# Fitting a nanobody to the helices of a HEAT repeat protein

An aspartate sits among leucines, a valine and a phenylalanine on this target, a HEAT repeat domain-containing protein from Pseudomonas. It puts a negative charge in the middle of a largely greasy, helical site.

Target sequence: MSMYSRFDVCISRYADDEVPTDYWSDVEVVNASGILEEFSDTDWSELLAAVNGKSEFWILRMCESMGSVADERALAVLLDLMFHESETVRYAALDAIRSMTSSGVEAGKCFALIASAIERAKQENNQAGRVSVLNLEHLLTSR

Starting nanobody: EVQLVESGGGVVQPGGSLRLSCVASRIISRILLMAWYRQTPGNQRDWLATILYNIGTDYADSVKGRFTVSRDNAKNTVYLQMNSLRPEDTALYYCRDMFFNYWGQGTLVTVSS

Here is the predicted structure of the unmutated complex.
């Protein structure tokens, strides 16, 4: 079984609802992150091919699992999702990027795109999302 | 073996336009994050523009307002529309898949009167 397939099985068990179970949040998200850290280029290619066919809830669990992964490929996936049609997905991606940034993962060449996504998100009418956007903006500017 | 192929380069007069294409091979199942660069002899490649699958874009200040990046996901293709071309835009133009870090071979753009 490929590492992508193991990841998909892990995520799919917890993709029934928008809000994850305590067991996912406390335990299984770490397992999912560990699987991602073993991804080959082939596994990343499989993920990229599959992600648009996945449910929103699956995508939310994926974002949550990426927040502790020190890998520029996870950052690129999350950055793309900051432009996703679903506000819930955009917020989850933003929070995962905030988590990666707080742990010292460098934005690198993605910084300008993150800044652009932040500016777009500021124009949205969601006050809770706006607070998260400003927190990320502060973290990026204080580095 | 070839993952990315640029095309559409040529010779144009100042003020002219060109549209460059970057076609990804089937080995690249999806272009998540693609960037355009250009290079003049003796210099490093300069970043110009980046585009995401969900159409987030960013541009270098030197080309903002003149260049537009776009994509056709069904054709696995990214484009660079270059308008109001100047002699200093003469360069070898490359696309780069920034996710897998593949480079194309480049397509030459010459802007001369």
């Amino acid at each position: 079984m490929s590492m992508y397939s193991r990841f998909d099985v892990c995520i799919s068990r917890y993709a029934d609802d928008e809000v994850p179970t305590d067991y996912w949040s406390d335990v299984e998200v770490v397992n999912a992150s560990g699987i991602l850290e073993e991804f080959s280029d082939t596994d990343w290619s499989e993920l990229l091919a599959a992600v648009n066919g996945k449910s929103e809830f699956w995508i939310l669990r994926m974002c949550e699992s990426m927040g502790s992964v020190a890998d520029e490929r996870a950052l690129a996936v999350l950055l793309d999702l900051m432009f996703h049609e679903s506000e819930t997905v955009r917020y989850a991606a933003l929070d995962a990027i905030r988590s990666m940034t707080s742990s010292g993962v460098e934005a690198g060449k993605c910084f300008a795109l993150i800044a652009s996504a932040i500016e777009r998100a500021k124009q949205e009418n969601n006050q809770a999302g706006r607070v998260s956007v400003l927190n990320l903006e502060h973290l990026l500017t204080s580095r | 073996e070839v993952q990315l192929v640029e095309s559409g380069g040529g010779v144009v007069q100042p003020g002219g336009s060109l549209r460059l294409s970057c076609v990804a091979s089937r080995i690249i199942s999806r272009i998540l994050l693609m960037a355009w660069y250009r290079q003049t002899p003796g210099n490093q490649r300069d970043w110009l523009a980046t585009i995401l699958y969900n159409i987030g874009t960013d541009y270098a200040d030197s080309v903002k307002g003149r260049f537009t990046v776009s994509r056709d996901n069904a054709k696995n293709t990214v484009y660079l529309q270059m308008n109001s071309l100047r002699p200093e835009d003469t360069a070898l133009y490359y696309c780069r898949d920034m996710f897998f870090n593949y480079w194309g071979q480049g397509t030459l753009v010459t802007v001369s009167s």

All structures and outcomes here come from a prediction model's assessment of the interface, with nothing measured in the lab. Numbering runs sequentially along each chain, without an antibody scheme. Mutations are always in the nanobody, and each round builds on, and is compared with, the best design so far.

## CDR1 and CDR2 around the target's Asp80

Round 1 combines Ile28Thr, Ser29Gly and Asn54Arg, and predicted affinity decreases sharply. Asn54 hydrogen-bonds to that central aspartate, Asp80; arginine forms a salt bridge there and reaches the target's His84. But Gly29 gives up serine's hydrogen bonds to the target's Ser45, Thr28 only grazes the surface, and the pose shifts. The blame cannot be assigned to one mutation.

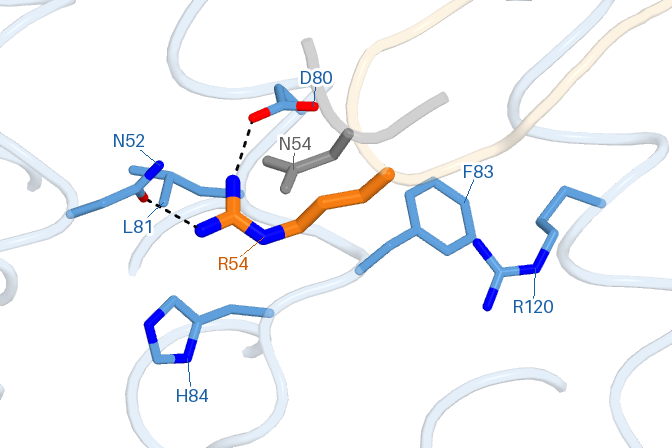
Asn54Arg near Asp80, Phe83 and His84, with the old side chain gray, the new one orange and target residues blue. The close-ups each come from a single predicted structure, whose polar contacts are dashed; the text counts only contacts that most of the models share.

Round 2 tries just Ser29Gly and Asn54Arg, and also scores far below the starting design. The model finds no reliable pose, so there are no new contacts to read. The pair evidently does harm here without Thr28.

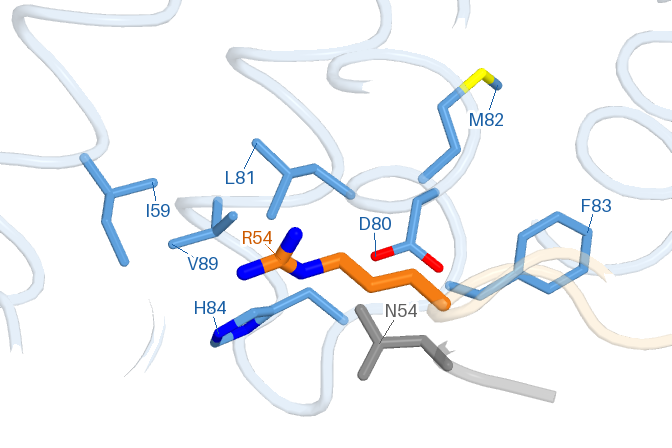
Asn54Arg laid onto the earlier pose, beside the target's Asp80, Phe83 and His84.

In round 3, Ile28Thr with Tyr53Arg is much less likely to bind, by the model. Tyr53 rests against and hydrogen-bonds to the target's Asn52, while its backbone bonds to Asp80. Arginine trades all this for a salt bridge to Asp80, and CDR1 loses hydrogen bonds to the target's Ser45 and Leu48. The new charge pair may not repay those losses.

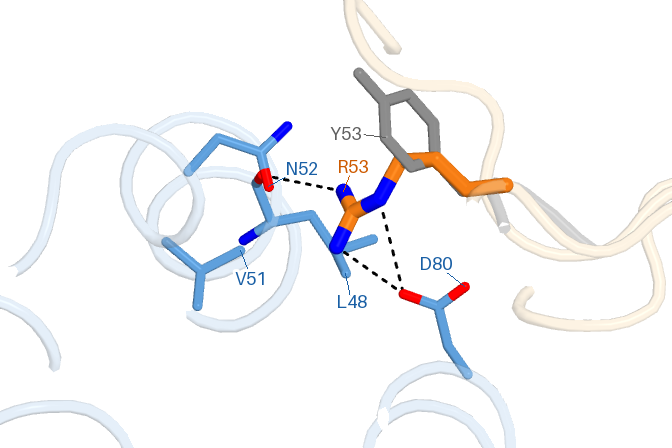
Tyr53Arg with the target's Leu48, Asn52 and Asp80.

## CDR3 and its neighbors in CDR2

Round 4 makes Met98Glu alone, which is predicted to destabilize the complex greatly. Methionine lies against the target's Lys109, so an acid looks like a natural partner. Yet no dependable pose emerges, and the contacts offer no explanation.

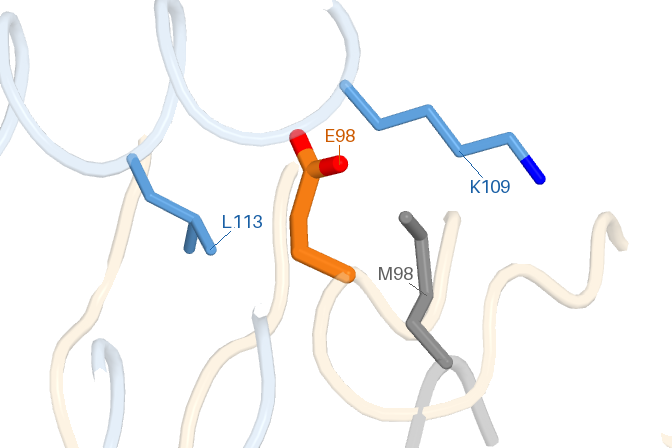
Met98Glu near the target's Lys109 and Leu113.

Round 5 pairs Leu52Asp with Phe100Met and is far inferior by the score. The model cannot place this variant with confidence. The nanobody's Leu52 had nestled against the target's Leu79, Asp80, Phe83 and Leu113, where an acid would face both grease and a like charge. Phe100 had covered the target's Asp41, Trp44, Ser45 and Leu48, so losing its ring could matter too.

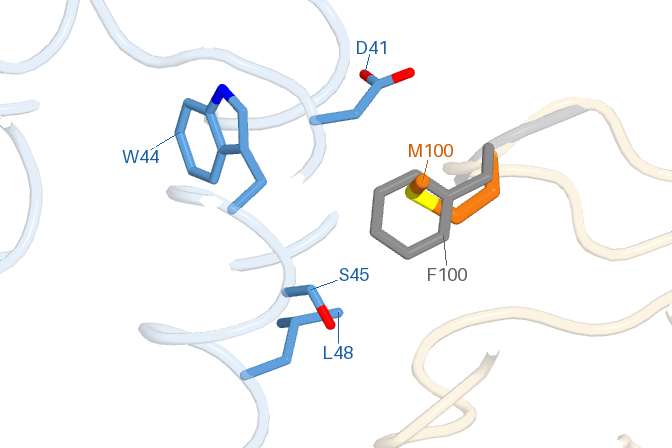
Phe100Met laid onto the earlier pose, with the target's Asp41, Trp44, Ser45 and Leu48.

With Gly56Ser and Phe100Glu in round 6, predicted affinity again falls steeply, and the pose is uncertain. Gly56 had only brushed the target's Phe83 and Leu113. Glu100 is the likelier culprit, since it replaces a well-packed ring with a negative charge near the target's Asp41, but it is not tested alone.

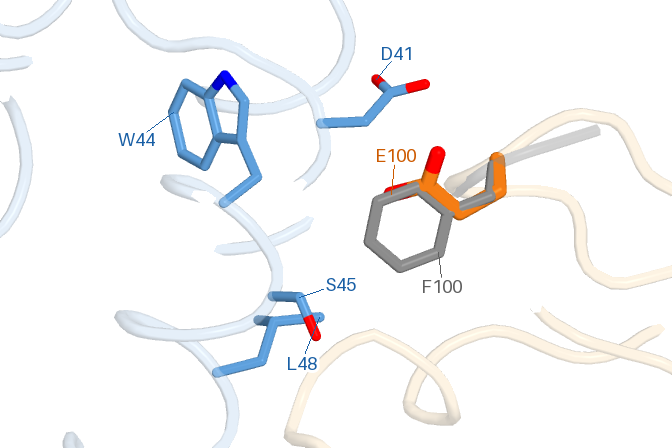
Phe100Glu laid onto the earlier pose, near the target's Asp41, Trp44 and Leu48.

Round 7, Asn54Tyr plus Phe99Ile, scores far below the starting design and yields no trustworthy pose. Phe99 had filled a patch formed by the target's Trp44, Leu48, Arg73, Ala76 and Val77. A shorter, branched isoleucine may not span it, and tyrosine also removes asparagine's side-chain bonding to Asp80.

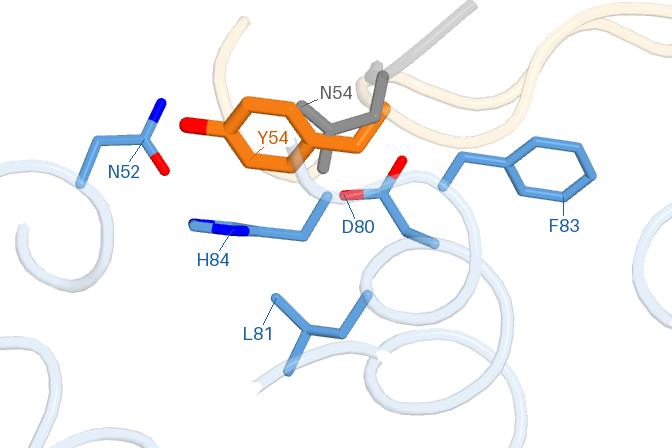
Asn54Tyr laid onto the earlier pose, beside the target's Asp80, Phe83 and His84.

Round 8 brings Tyr53Asn, Asn54Tyr and Arg96Glu, a set that is less likely to bind, by the model. Glu96 removes a like-charge approach to the target's Lys109 but finds no lasting contact. Asn53 keeps tyrosine's hydrogen bonds, and Tyr54 spreads onto the target's Leu81 and His84. Meanwhile the pose moves and the nanobody's Ser29 and Arg30 lose hydrogen bonds, which may outweigh the gains.

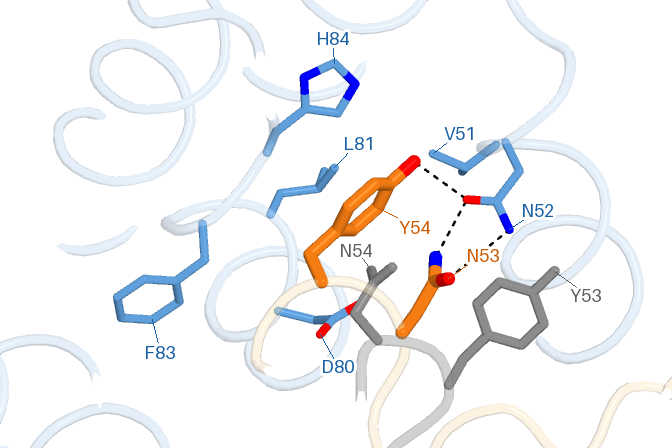
Asn54Tyr and Tyr53Asn with the target's Asn52, Asp80, Phe83 and His84.

## From Lys109 to Phe83 on the target

Round 9 combines Leu33Met, Asn54Arg and Met98Glu, and is predicted to stabilize the complex. All are carried forward. Arg54 forms its salt bridge with Asp80, keeps the backbone bond to it, and adds contacts with the target's Asn52 and His84. Met33 touches the target as lightly as leucine did, and Glu98 has no steady partner.

The salt bridge is an appealing explanation, but it also appeared in round 1, and Met98Glu alone fared badly. The effects seem to depend on the surrounding sequence, and no single mutation can take the credit.

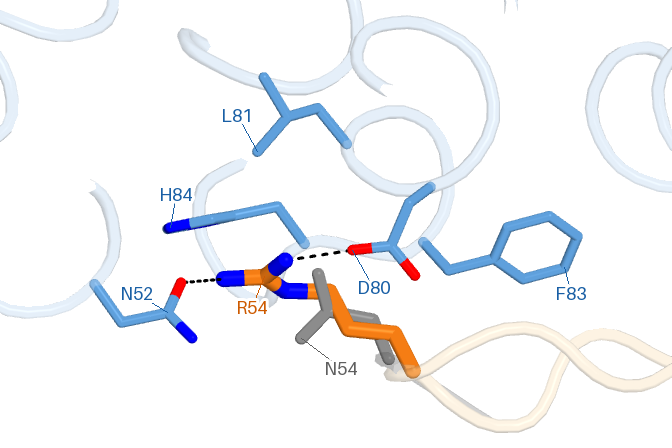
Asn54Arg among the target's Asn52, Asp80, Phe83 and His84.

Round 10 adds Ser29Gly and Gly56Leu, and predicted affinity increases, so both stay. Where glycine had little to offer, Leu56 settles against the target's Phe83, Ser116 and Ala117, plausibly burying more surface. Ser29 is by now only skimming the target, so removing its side chain may cost less than it could earlier. Elsewhere, the nanobody's Met33 now packs against the target's Cys110, and Thr50 regains a contact with the target's Leu113 that lapsed in round 9.

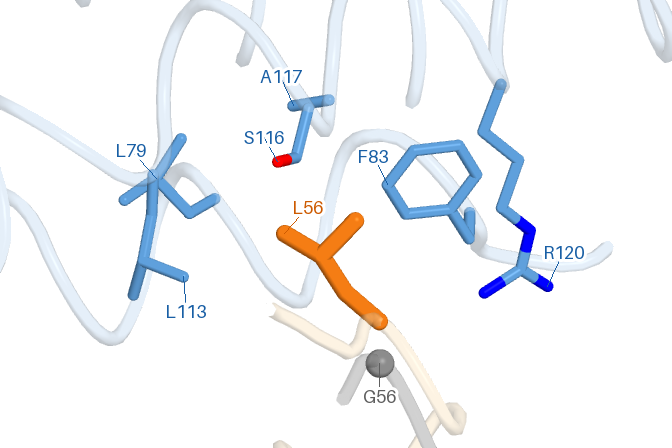
Gly56Leu beside the target's Phe83, Ser116 and Ala117.

## The CDR2 turn, between the target's Asp80 and Arg120

Round 11 tests Tyr53Arg by itself, and it is far inferior by the score. The backbone hydrogen bond from position 53 to Asp80 gives way to a bond with the backbone of the target's Leu48, and Arg54 loses its backbone bond to the target's Arg120. As in round 3, arginine here seems to disturb how the turn sits.

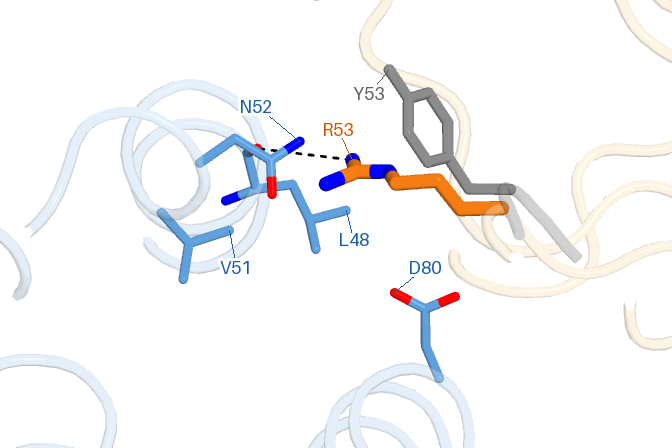
Tyr53Arg near the target's Leu48, Asn52 and Asp80.

Ile55Gly, in round 12, scores above the best design so far and takes its place. Both residues hydrogen-bond through their backbone to the target's Arg120, so the contacts don't explain the gain. One possibility is that a bulky, beta-branched side chain strains this turn.

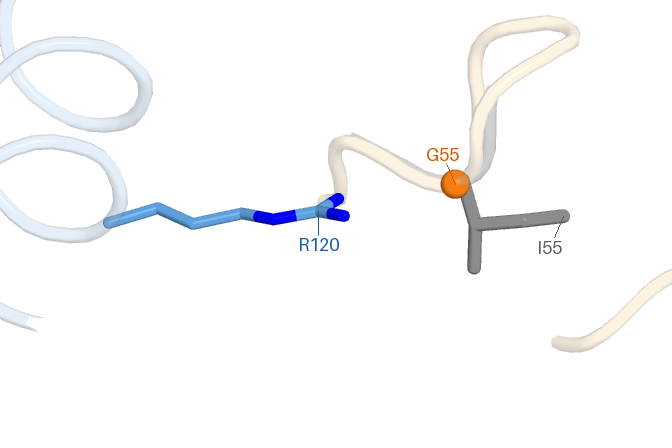
Ile55Gly next to the target's Arg120.

Round 13 tries Gly55Glu, which leaves predicted affinity about the same, and glycine stays. The backbone bond persists, but no salt bridge forms with Arg120. Since glutamate does about as well, the earlier gain probably reflects shedding isoleucine more than any need for glycine.

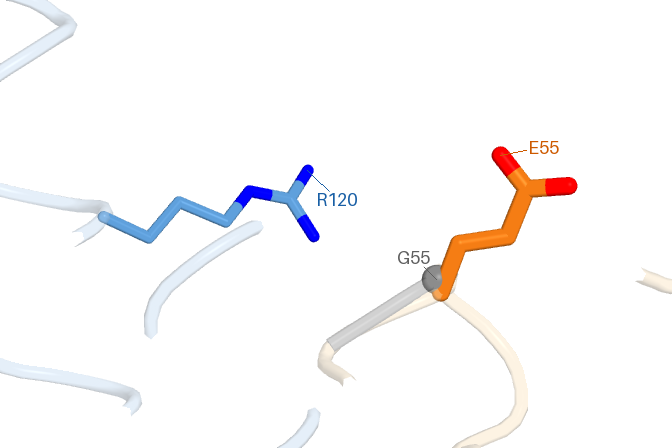
Gly55Glu next to the target's Arg120.

## The nonpolar patches around the target's Trp44 and Leu79

In round 14, Phe100Leu is predicted to destabilize the complex. Leucine still touches the target's Asp41 but loses the ring's contacts with Trp44, Ser45 and Leu48. Being hydrophobic is apparently not enough on this patch, which seems to call for the reach and flat face of a ring.

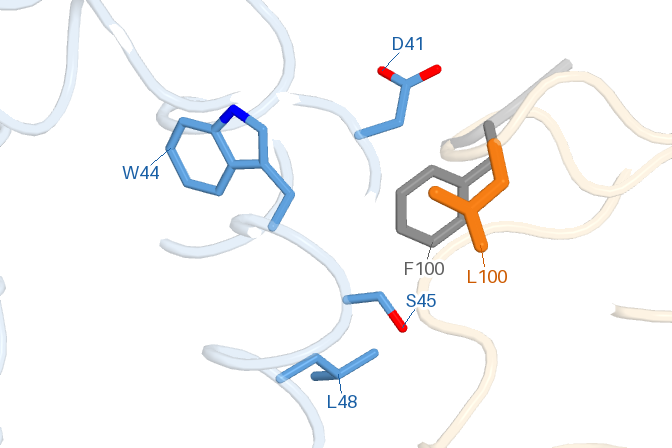
Phe100Leu with the target's Asp41, Trp44, Ser45 and Leu48.

Round 15 makes Leu52Pro, and the result is much less likely to bind, by the model, with no convincing pose. Leucine had been lying against the target's Leu79 and Asp80. Proline is shorter and constrains the backbone, so it could spoil both that packing and the adjoining turn.

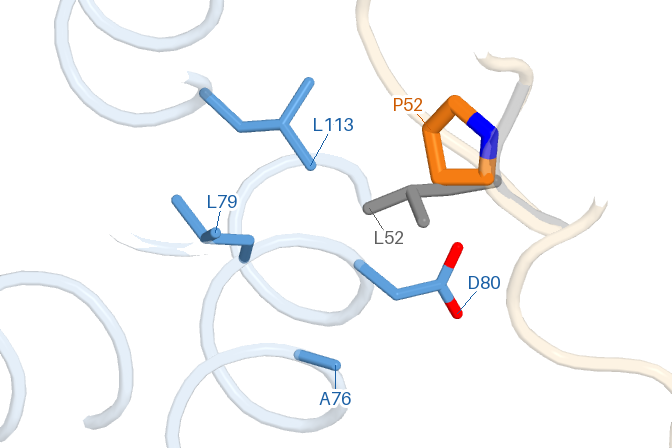
Leu52Pro laid onto the earlier pose, near the target's Leu79 and Asp80.

Round 16 combines Leu32Ser, Leu52Asp and Tyr53Ser, and predicted affinity drops heavily. Again the model cannot settle on a pose. Leu32 had sat against the target's Leu48, Ala76, Val77 and Asp80, so this variant swaps the leucines flanking the aspartate for small polar residues. That probably strips the center of its packing, though the individual effects are unknown.

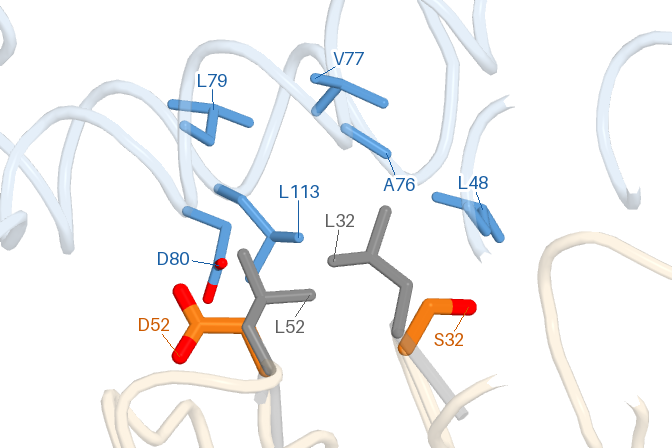
Leu52Asp and Leu32Ser laid onto the earlier pose, with the target's Leu48, Val77, Leu79 and Asp80.

Round 17, Leu52Glu with Leu56Met, scores far below the best design so far and has no reliable pose. Methionine is a mild substitute for the leucine against the target's Phe83, Ser116, Ala117 and Arg120. Suspicion therefore falls on the acid near Asp80, in keeping with the poor showing of every variant that replaces Leu52.

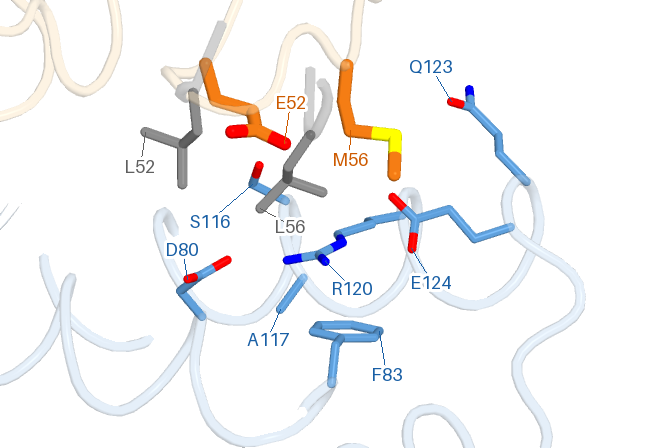
Leu56Met and Leu52Glu with the target's Asp80, Phe83, Ser116 and Arg120.

## The whole interface

The best design overall comes from round 12. It carries Ser29Gly, Leu33Met, Asn54Arg, Ile55Gly, Gly56Leu and Met98Glu, and scores far above the start, with a confidently predicted interface. In this model Glu98 does form a salt bridge with the target's Lys109.

Final nanobody: EVQLVESGGGVVQPGGSLRLSCVASRIIGRILMMAWYRQTPGNQRDWLATILYRGLTDYADSVKGRFTVSRDNAKNTVYLQMNSLRPEDTALYYCRDEFFNYWGQGTLVTVSS

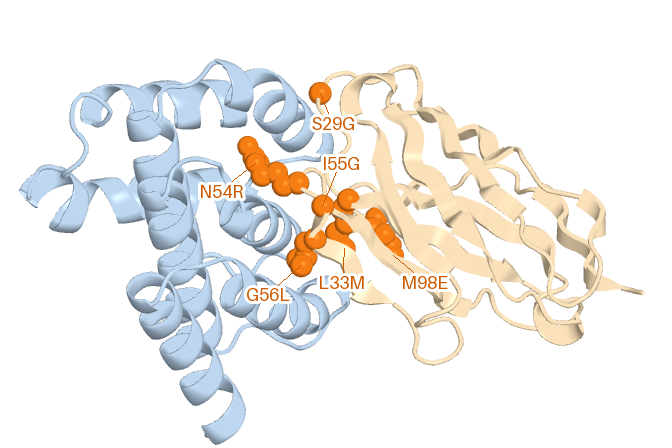
The final complex, with the target pale blue, the nanobody pale orange and side chains that differ from the start as orange spheres.

The predictions favor nonpolar packing around a small polar center. The nanobody's Phe99 and Phe100 cover the target's Trp44 and Leu48, its Leu32 and Leu52 flank Asp80, and its Leu56 extends toward Phe83 and Ala117. Evidence from single mutations is clearest for a ring at 100 and leucine at 52.

At the center, the predictions favor a CDR2 backbone that hydrogen-bonds to the target's Asp80 and Arg120, with tyrosine at 53 and glycine or glutamate at 55. Arg54 and Glu98 supply complementary charges, though they appear in improved designs only together and alongside Met33. The changes to avoid, by the model, are acids or proline at 52, arginine at 53, isoleucine at 55, and smaller or charged replacements for the CDR3 phenylalanines.